# Reading a nanobody interface with a DUF333 domain-containing protein

The target is a DUF333 domain-containing protein, and the sequence used here may be just one domain of it. The binder, a nanobody (VHH), sits on a site made of strands and loops, where nonpolar side chains lie beside asparagines and aspartates.

Target sequence: MKKLIVPMLVIVAAATSAFSTNASAKRSSALVPGFIPHNAQGTDCELKNSCSNVNNGIVCRVGQVSTGAQLKIMNDNDECVLTGYKP

Starting nanobody: EVQLVESGGGLVQPGGSLRLSCAASGFTLSKYYMSWVRQAPGKGLEWIGRIDPFGETNYNPSLKSLVTISRDNSKNTLYLQMNSLRAEDTATYYCAREDPQAGGKGAGNLDALGYWGQGTTVTVSS

All structures and binding outcomes here are computed predictions rather than measurements. Numbering runs sequentially along each chain, with no antibody scheme, and residues are the binder's unless marked as the target's. Each step mutates the current lead, the best design so far, and is compared with it. Mutations carry forward only when they produce a new lead.

## The middle of CDR3

Step 1. Is P100→L predicted to hurt binding?

Result: Yes, severely. P100 lightly brushes target V32, M74, N75 and D76. With leucine, the binder cannot be placed reliably, so there are no new contacts to explain the loss.

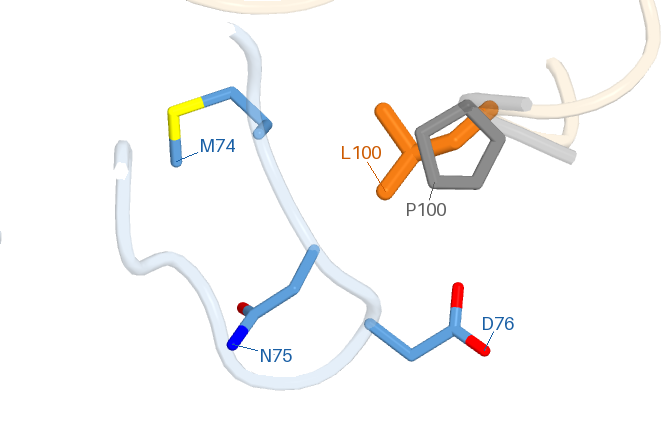
P100→L beside target M74, N75 and D76, with the old side chain gray, the new one orange and target residues blue. These views use one predicted model apiece and draw its polar contacts as dashes; some don't hold up in repeat predictions, and the text doesn't count them.

Step 2. Should we expect the P100→W variant to bind worse than the current lead?

Result: Yes, far worse. Tryptophan also leaves the modelled complex uncertain. Proline's compact ring restricts the backbone and may hold CDR3 in a shape that fits here.

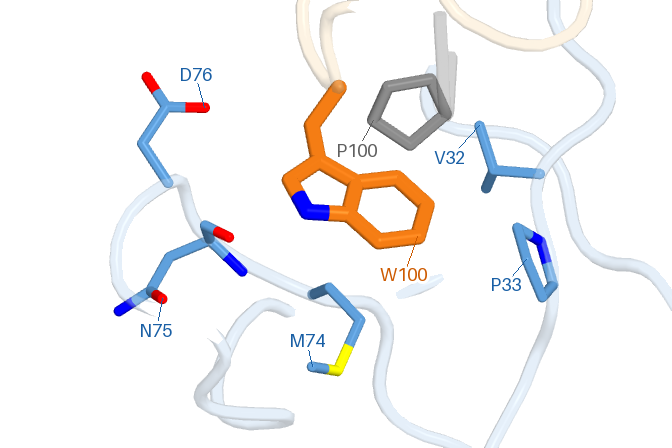
P100→W with target V32, P33, M74, N75 and D76.

Step 3. Is G104→I a cause for concern?

Result: No, predicted binding stays about the same, and glycine remains. The pose shifts, but the backbone hydrogen bond with target L31 survives. Isoleucine adds packing against that leucine to no evident benefit.

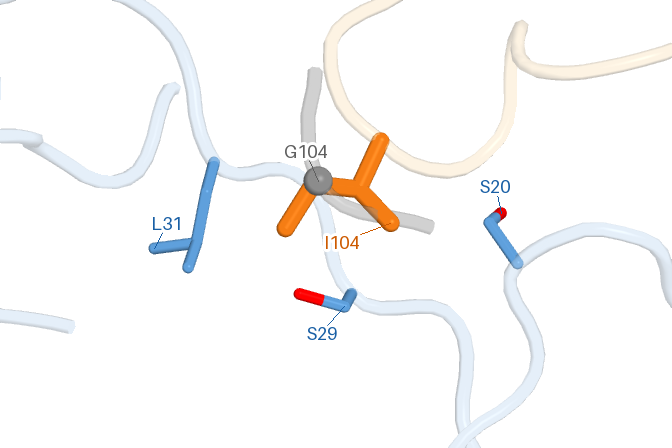
G104→I with target S20, S29 and L31.

## Around target M74, D76 and D78

Step 4. How does Y32→F change binding?

Result: It boosts predicted binding and gives a new lead. In CDR1, Y32 rests against target D78 and hydrogen-bonds to it. Phenylalanine, lacking the hydroxyl, loses that bond but lies against both target M74 and D78. As the pose shifts, F54 reaches target P33, and R97 gains a salt bridge to target D76 and a hydrogen bond to its backbone. A nonpolar ring probably suits the methionine better.

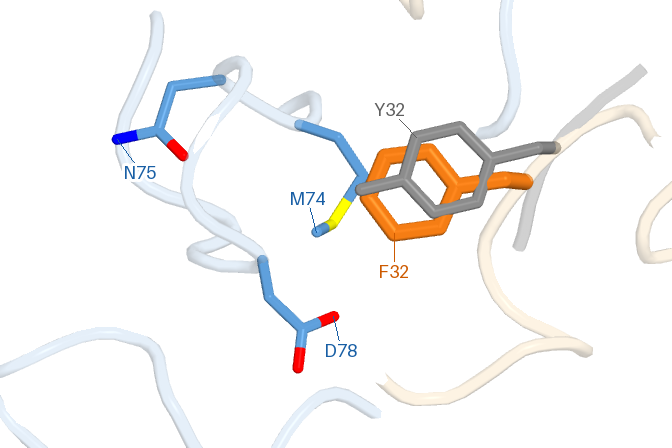
Y32→F with target M74, N75 and D78.

Step 5. Does G114→D make a weaker predicted binder?

Result: Yes, much weaker. G114, in CDR3, only grazes target L4, whereas aspartate puts a negative charge near target D76. In the altered pose, T28 gains a hydrogen bond to target D78, but R97 loses its salt bridge. Charge repulsion is a likely cause.

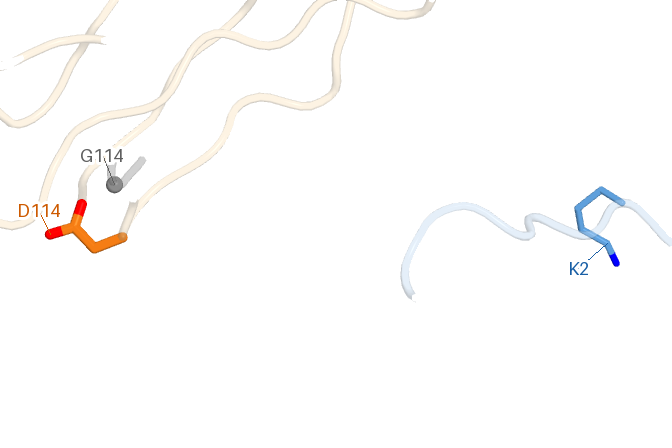
G114→D with target K2.

Step 6. Is R97→F predicted to hurt binding?

Result: Yes, badly. R97, in CDR3, engages both the charge and the backbone of target D76. A phenylalanine side chain can form neither bond, which may be why no dependable pose emerges.

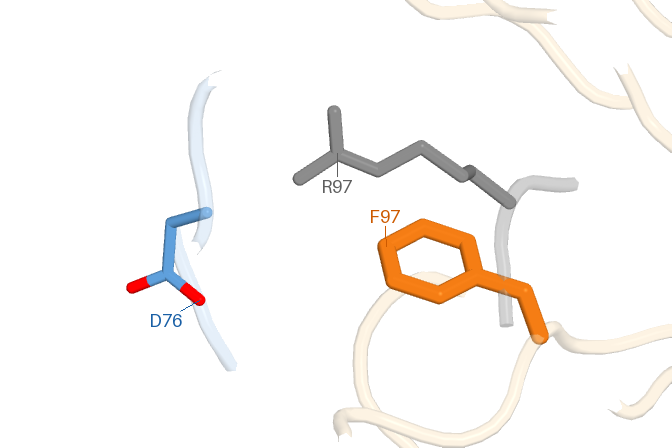
R97→F with target D76.

Step 7. Should we expect K31→H with F32→H to bind worse than the current lead?

Result: No, the pair is predicted to bind better and becomes the lead. H31 keeps lysine's packing against target F35, C45 and M74, while a hydrogen bond to target D78 replaces the salt bridge and the bond to its backbone. H32 also hydrogen-bonds to target D78 but leaves target M74.

The pose moves, costing the R97 salt bridge, F54's contact with target P33 and G104's bond with target L31. The contacts do not readily explain the gain, and this step alone cannot credit either mutation.

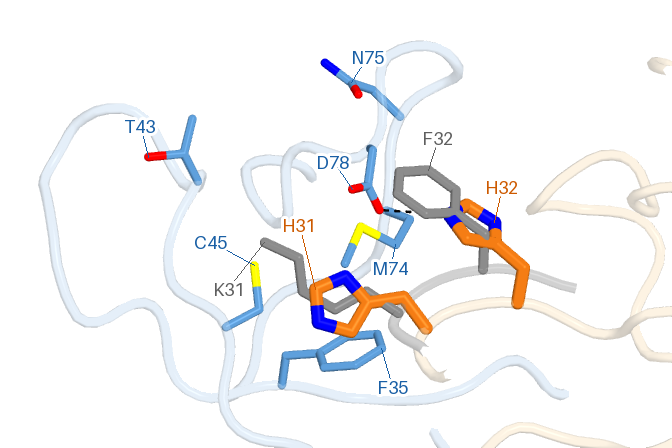
K31→H and F32→H with target F35, C45, M74 and D78.

Step 8. Is H32→F a cause for concern?

Result: No, it enhances predicted binding and gives a new lead. Phenylalanine again trades a hydrogen bond to target D78 for contact with target M74. The pose adjusts, H31 settles against target D78, and both the R97 salt bridge and F54's contact with target P33 return. This lead differs from that of step 4 only by K31→H, so that mutation earns credit of its own.

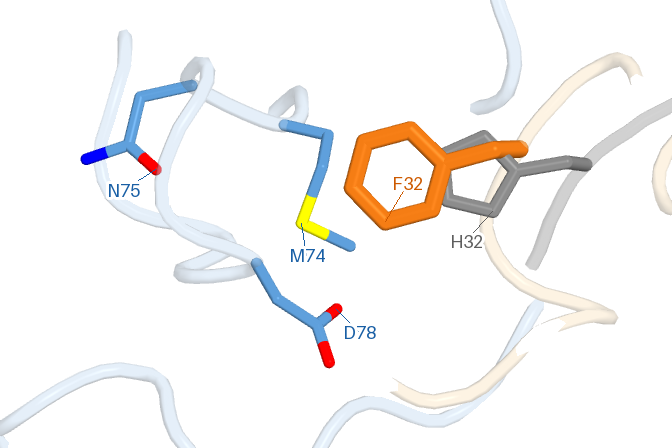
H32→F with target M74, N75 and D78.

Step 9. How do F32→Q and K105→S together change binding?

Result: They sharply erode predicted binding. Glutamine hydrogen-bonds to target D78 but loses the ring's packing. In CDR3, K105 lies against target S29 and bonds to its backbone, whereas serine merely skims target S28 and A30. The shifted pose also loses the R97 salt bridge and P100's packing against target M74 and N75. Either mutation, or both, could be responsible.

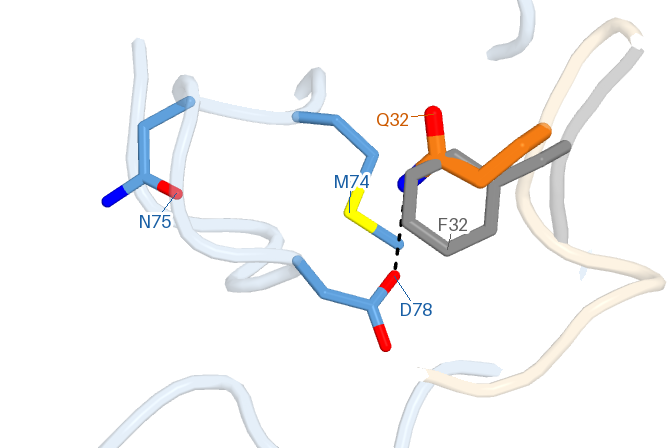
F32→Q with target M74, N75 and D78.

Step 10. Does T28→H make a weaker predicted binder?

Result: No, it is about the same, and threonine stays. Histidine keeps this CDR1 position's backbone hydrogen bond to target D78 and also bonds through its side chain. That aspartate already has partners, so another may add little.

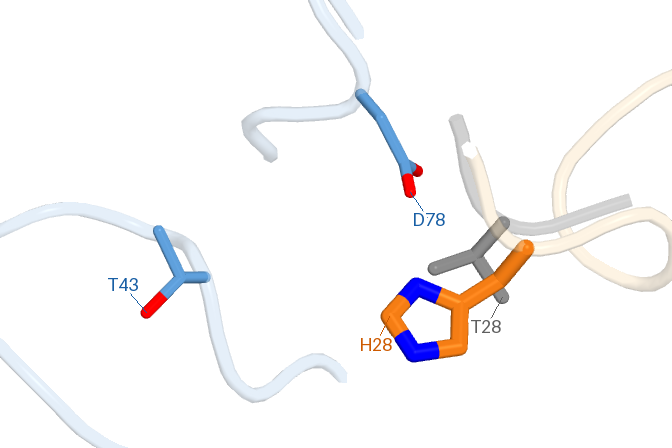
T28→H with target T43 and D78.

## The binder's loops along the target's strands

Step 11. Are P53→I and D111→M together predicted to hurt binding?

Result: Yes, severely. P53, in CDR2, nestles against target P33 and L47, while D111, in CDR3, has no lasting target contact. The variant has no trustworthy pose. Losing proline may distort CDR2, but the two effects cannot be separated.

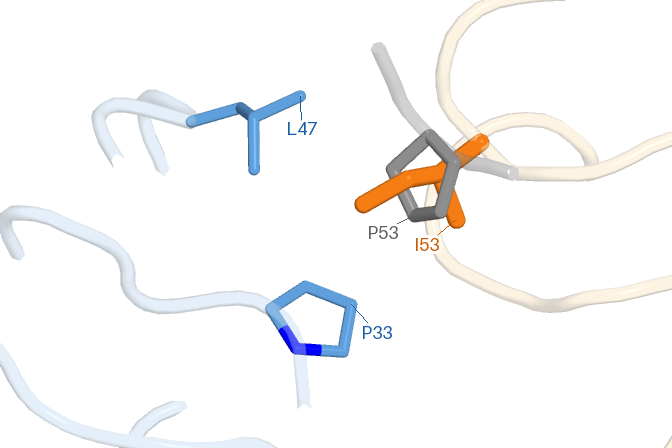
P53→I with target P33 and L47.

Step 12. Should we expect the G103→Y variant to bind worse than the current lead?

Result: Yes, it is predicted to bind worse. G103, in CDR3, only brushes target A30, L31 and V32. Tyrosine presses against target V32 and P33, but the pose shifts and Q101 loses its hydrogen bonds to target N53 and M74. The added bulk seems to disrupt more than it supplies.

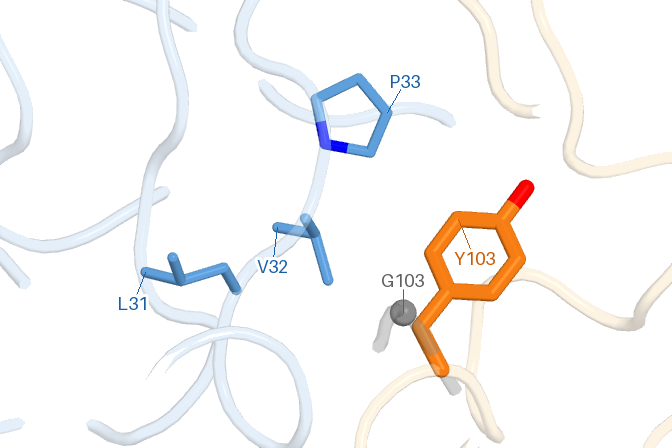
G103→Y with target L31, V32 and P33, the old binder laid onto the new pose.

Step 13. Is Q101→S a cause for concern?

Result: Yes, binding is predicted to worsen. Serine keeps the backbone hydrogen bond to target N53, but appears too short for glutamine's side-chain bonds to target N53 and the backbone of target M74. As the binder moves, Y33 leaves target P33 and the R97 salt bridge breaks.

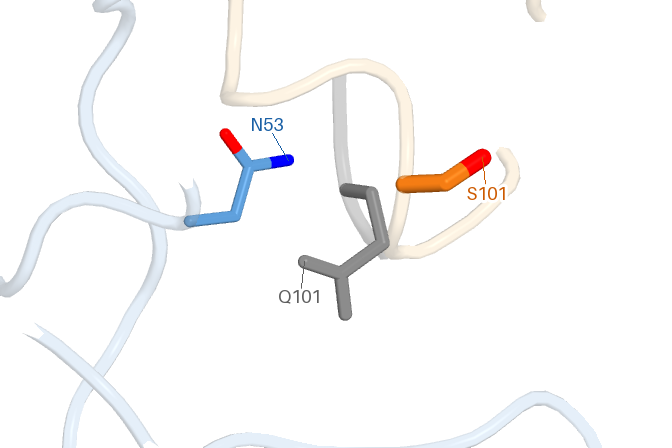
Q101→S with target N53, the old binder laid onto the new pose.

Step 14. How does P100→H change binding?

Result: It greatly erodes predicted binding. In the current lead, proline fits against target M74, N75 and D76. Histidine still packs against the first two and adds hydrogen bonds involving target M74 and D76, while K105 reaches target R27. However, the shifted pose loses the R97 salt bridge and Q101's bond to target M74. As with leucine and tryptophan, a larger, less constrained residue may spoil the loop's fit.

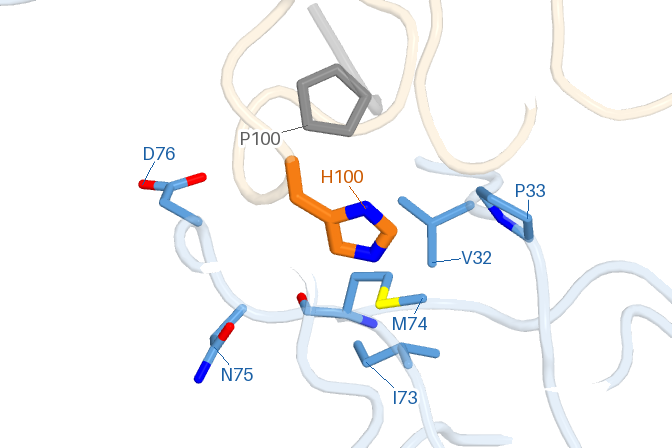
P100→H with target V32, P33, I73, M74, N75 and D76.

## The aromatic side chains

Step 15. Do F27→K and F54→M together make a weaker predicted binder?

Result: Yes, much weaker. F27, in CDR1, leans on target D78, and F54, in CDR2, covers target P33, L47 and N49. With both rings replaced by flexible chains, the complex cannot be modelled reliably, and neither mutation can be singled out.

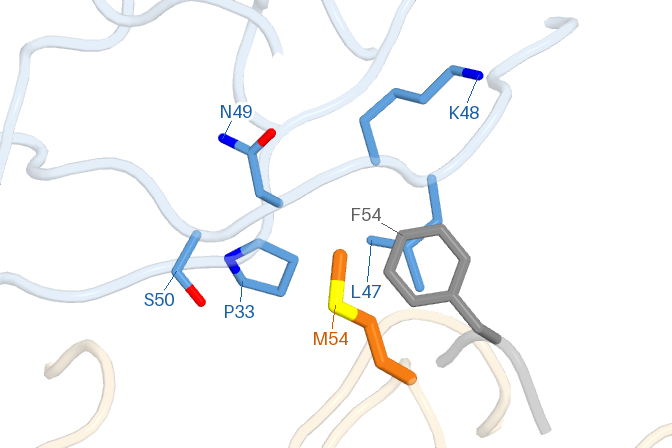
F54→M with target P33, L47, K48, N49 and S50.

Step 16. Is F54→L predicted to hurt binding?

Result: Yes, predicted binding falls. The pose shifts, and leucine retains target L47 but misses target P33 and N49. This patch seems to need the breadth of a ring as well as nonpolar character.

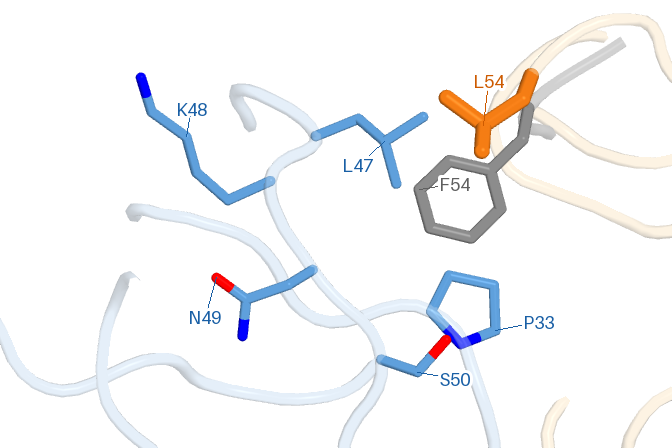
F54→L with target P33, L47, K48, N49 and S50.

Step 17. Should we expect the F32→R variant to bind worse than the current lead?

Result: Yes, it is predicted to bind far worse. Arginine exchanges packing against target M74 and D78 for a salt bridge to the latter, which R97 also forms in the new pose. T28 and H31 lose their hold on that aspartate. Charge pairing apparently cannot replace phenylalanine's fit.

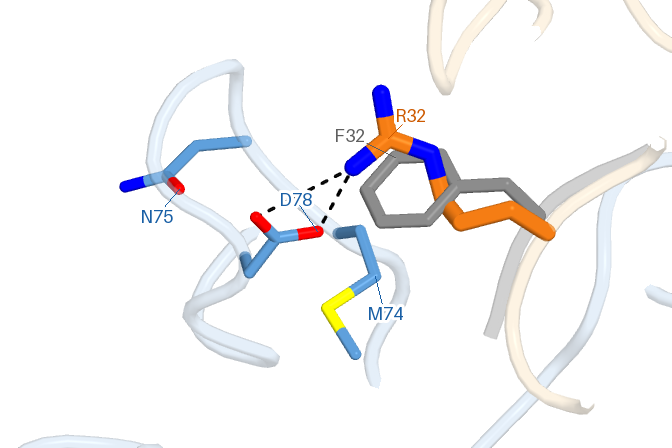
F32→R with target M74, N75 and D78.

Step 18. Are L113→W and Y115→R together a cause for concern?

Result: No, predicted binding is about the same, and neither CDR3 mutation is kept. Position 113 has no persistent target contact before or after. Arginine turns Y115's hydrogen bond to target D76 into a salt bridge, while the pose shifts and F54 leaves target P33. These changes may offset each other.

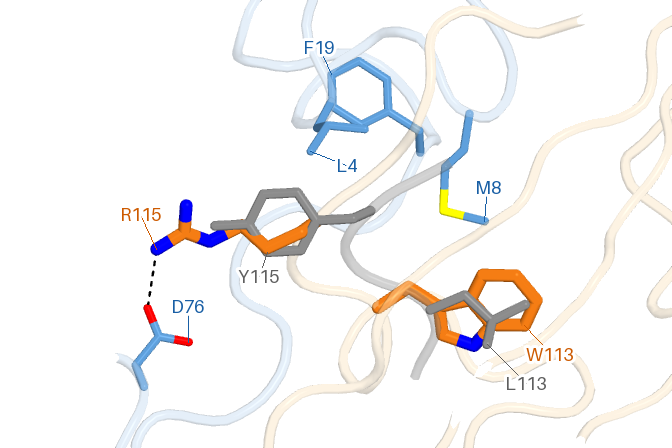
L113→W and Y115→R with target L4, M8, F19 and D76.

## The whole interface

The best design is the lead from step 8, carrying K31→H and Y32→F. Its interface is confidently modelled, and it is predicted to bind far better than the start.

Final nanobody: EVQLVESGGGLVQPGGSLRLSCAASGFTLSHFYMSWVRQAPGKGLEWIGRIDPFGETNYNPSLKSLVTISRDNSKNTLYLQMNSLRAEDTATYYCAREDPQAGGKGAGNLDALGYWGQGTTVTVSS

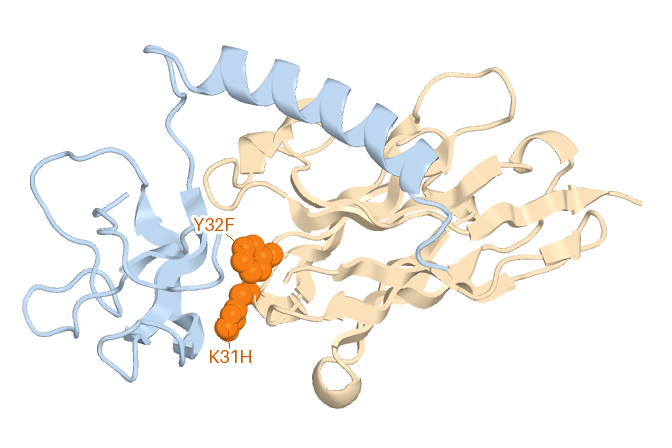
The final complex, with the target pale blue, the binder pale orange and the changed side chains H31 and F32 as orange spheres.

In CDR1, the predictions favor histidine at 31, against target F35, M74 and D78, and a nonpolar ring at 32 that reaches target M74. F27 and T28 also meet target D78. In CDR2, they favor a broad aromatic side chain at 54, spanning target P33, L47 and N49, with P53 and CDR1's Y33 alongside. In CDR3, they favor arginine at 97 for target D76, compact proline at 100, and glutamine's long polar reach at 101.

The predictions argue against polar or charged side chains at 32, bulk at 100 or 103, and negative charge at 114, near target D76. Extra contacts at 28 and 104 bring no clear gain, so judge each new contact together with what happens to those already in place.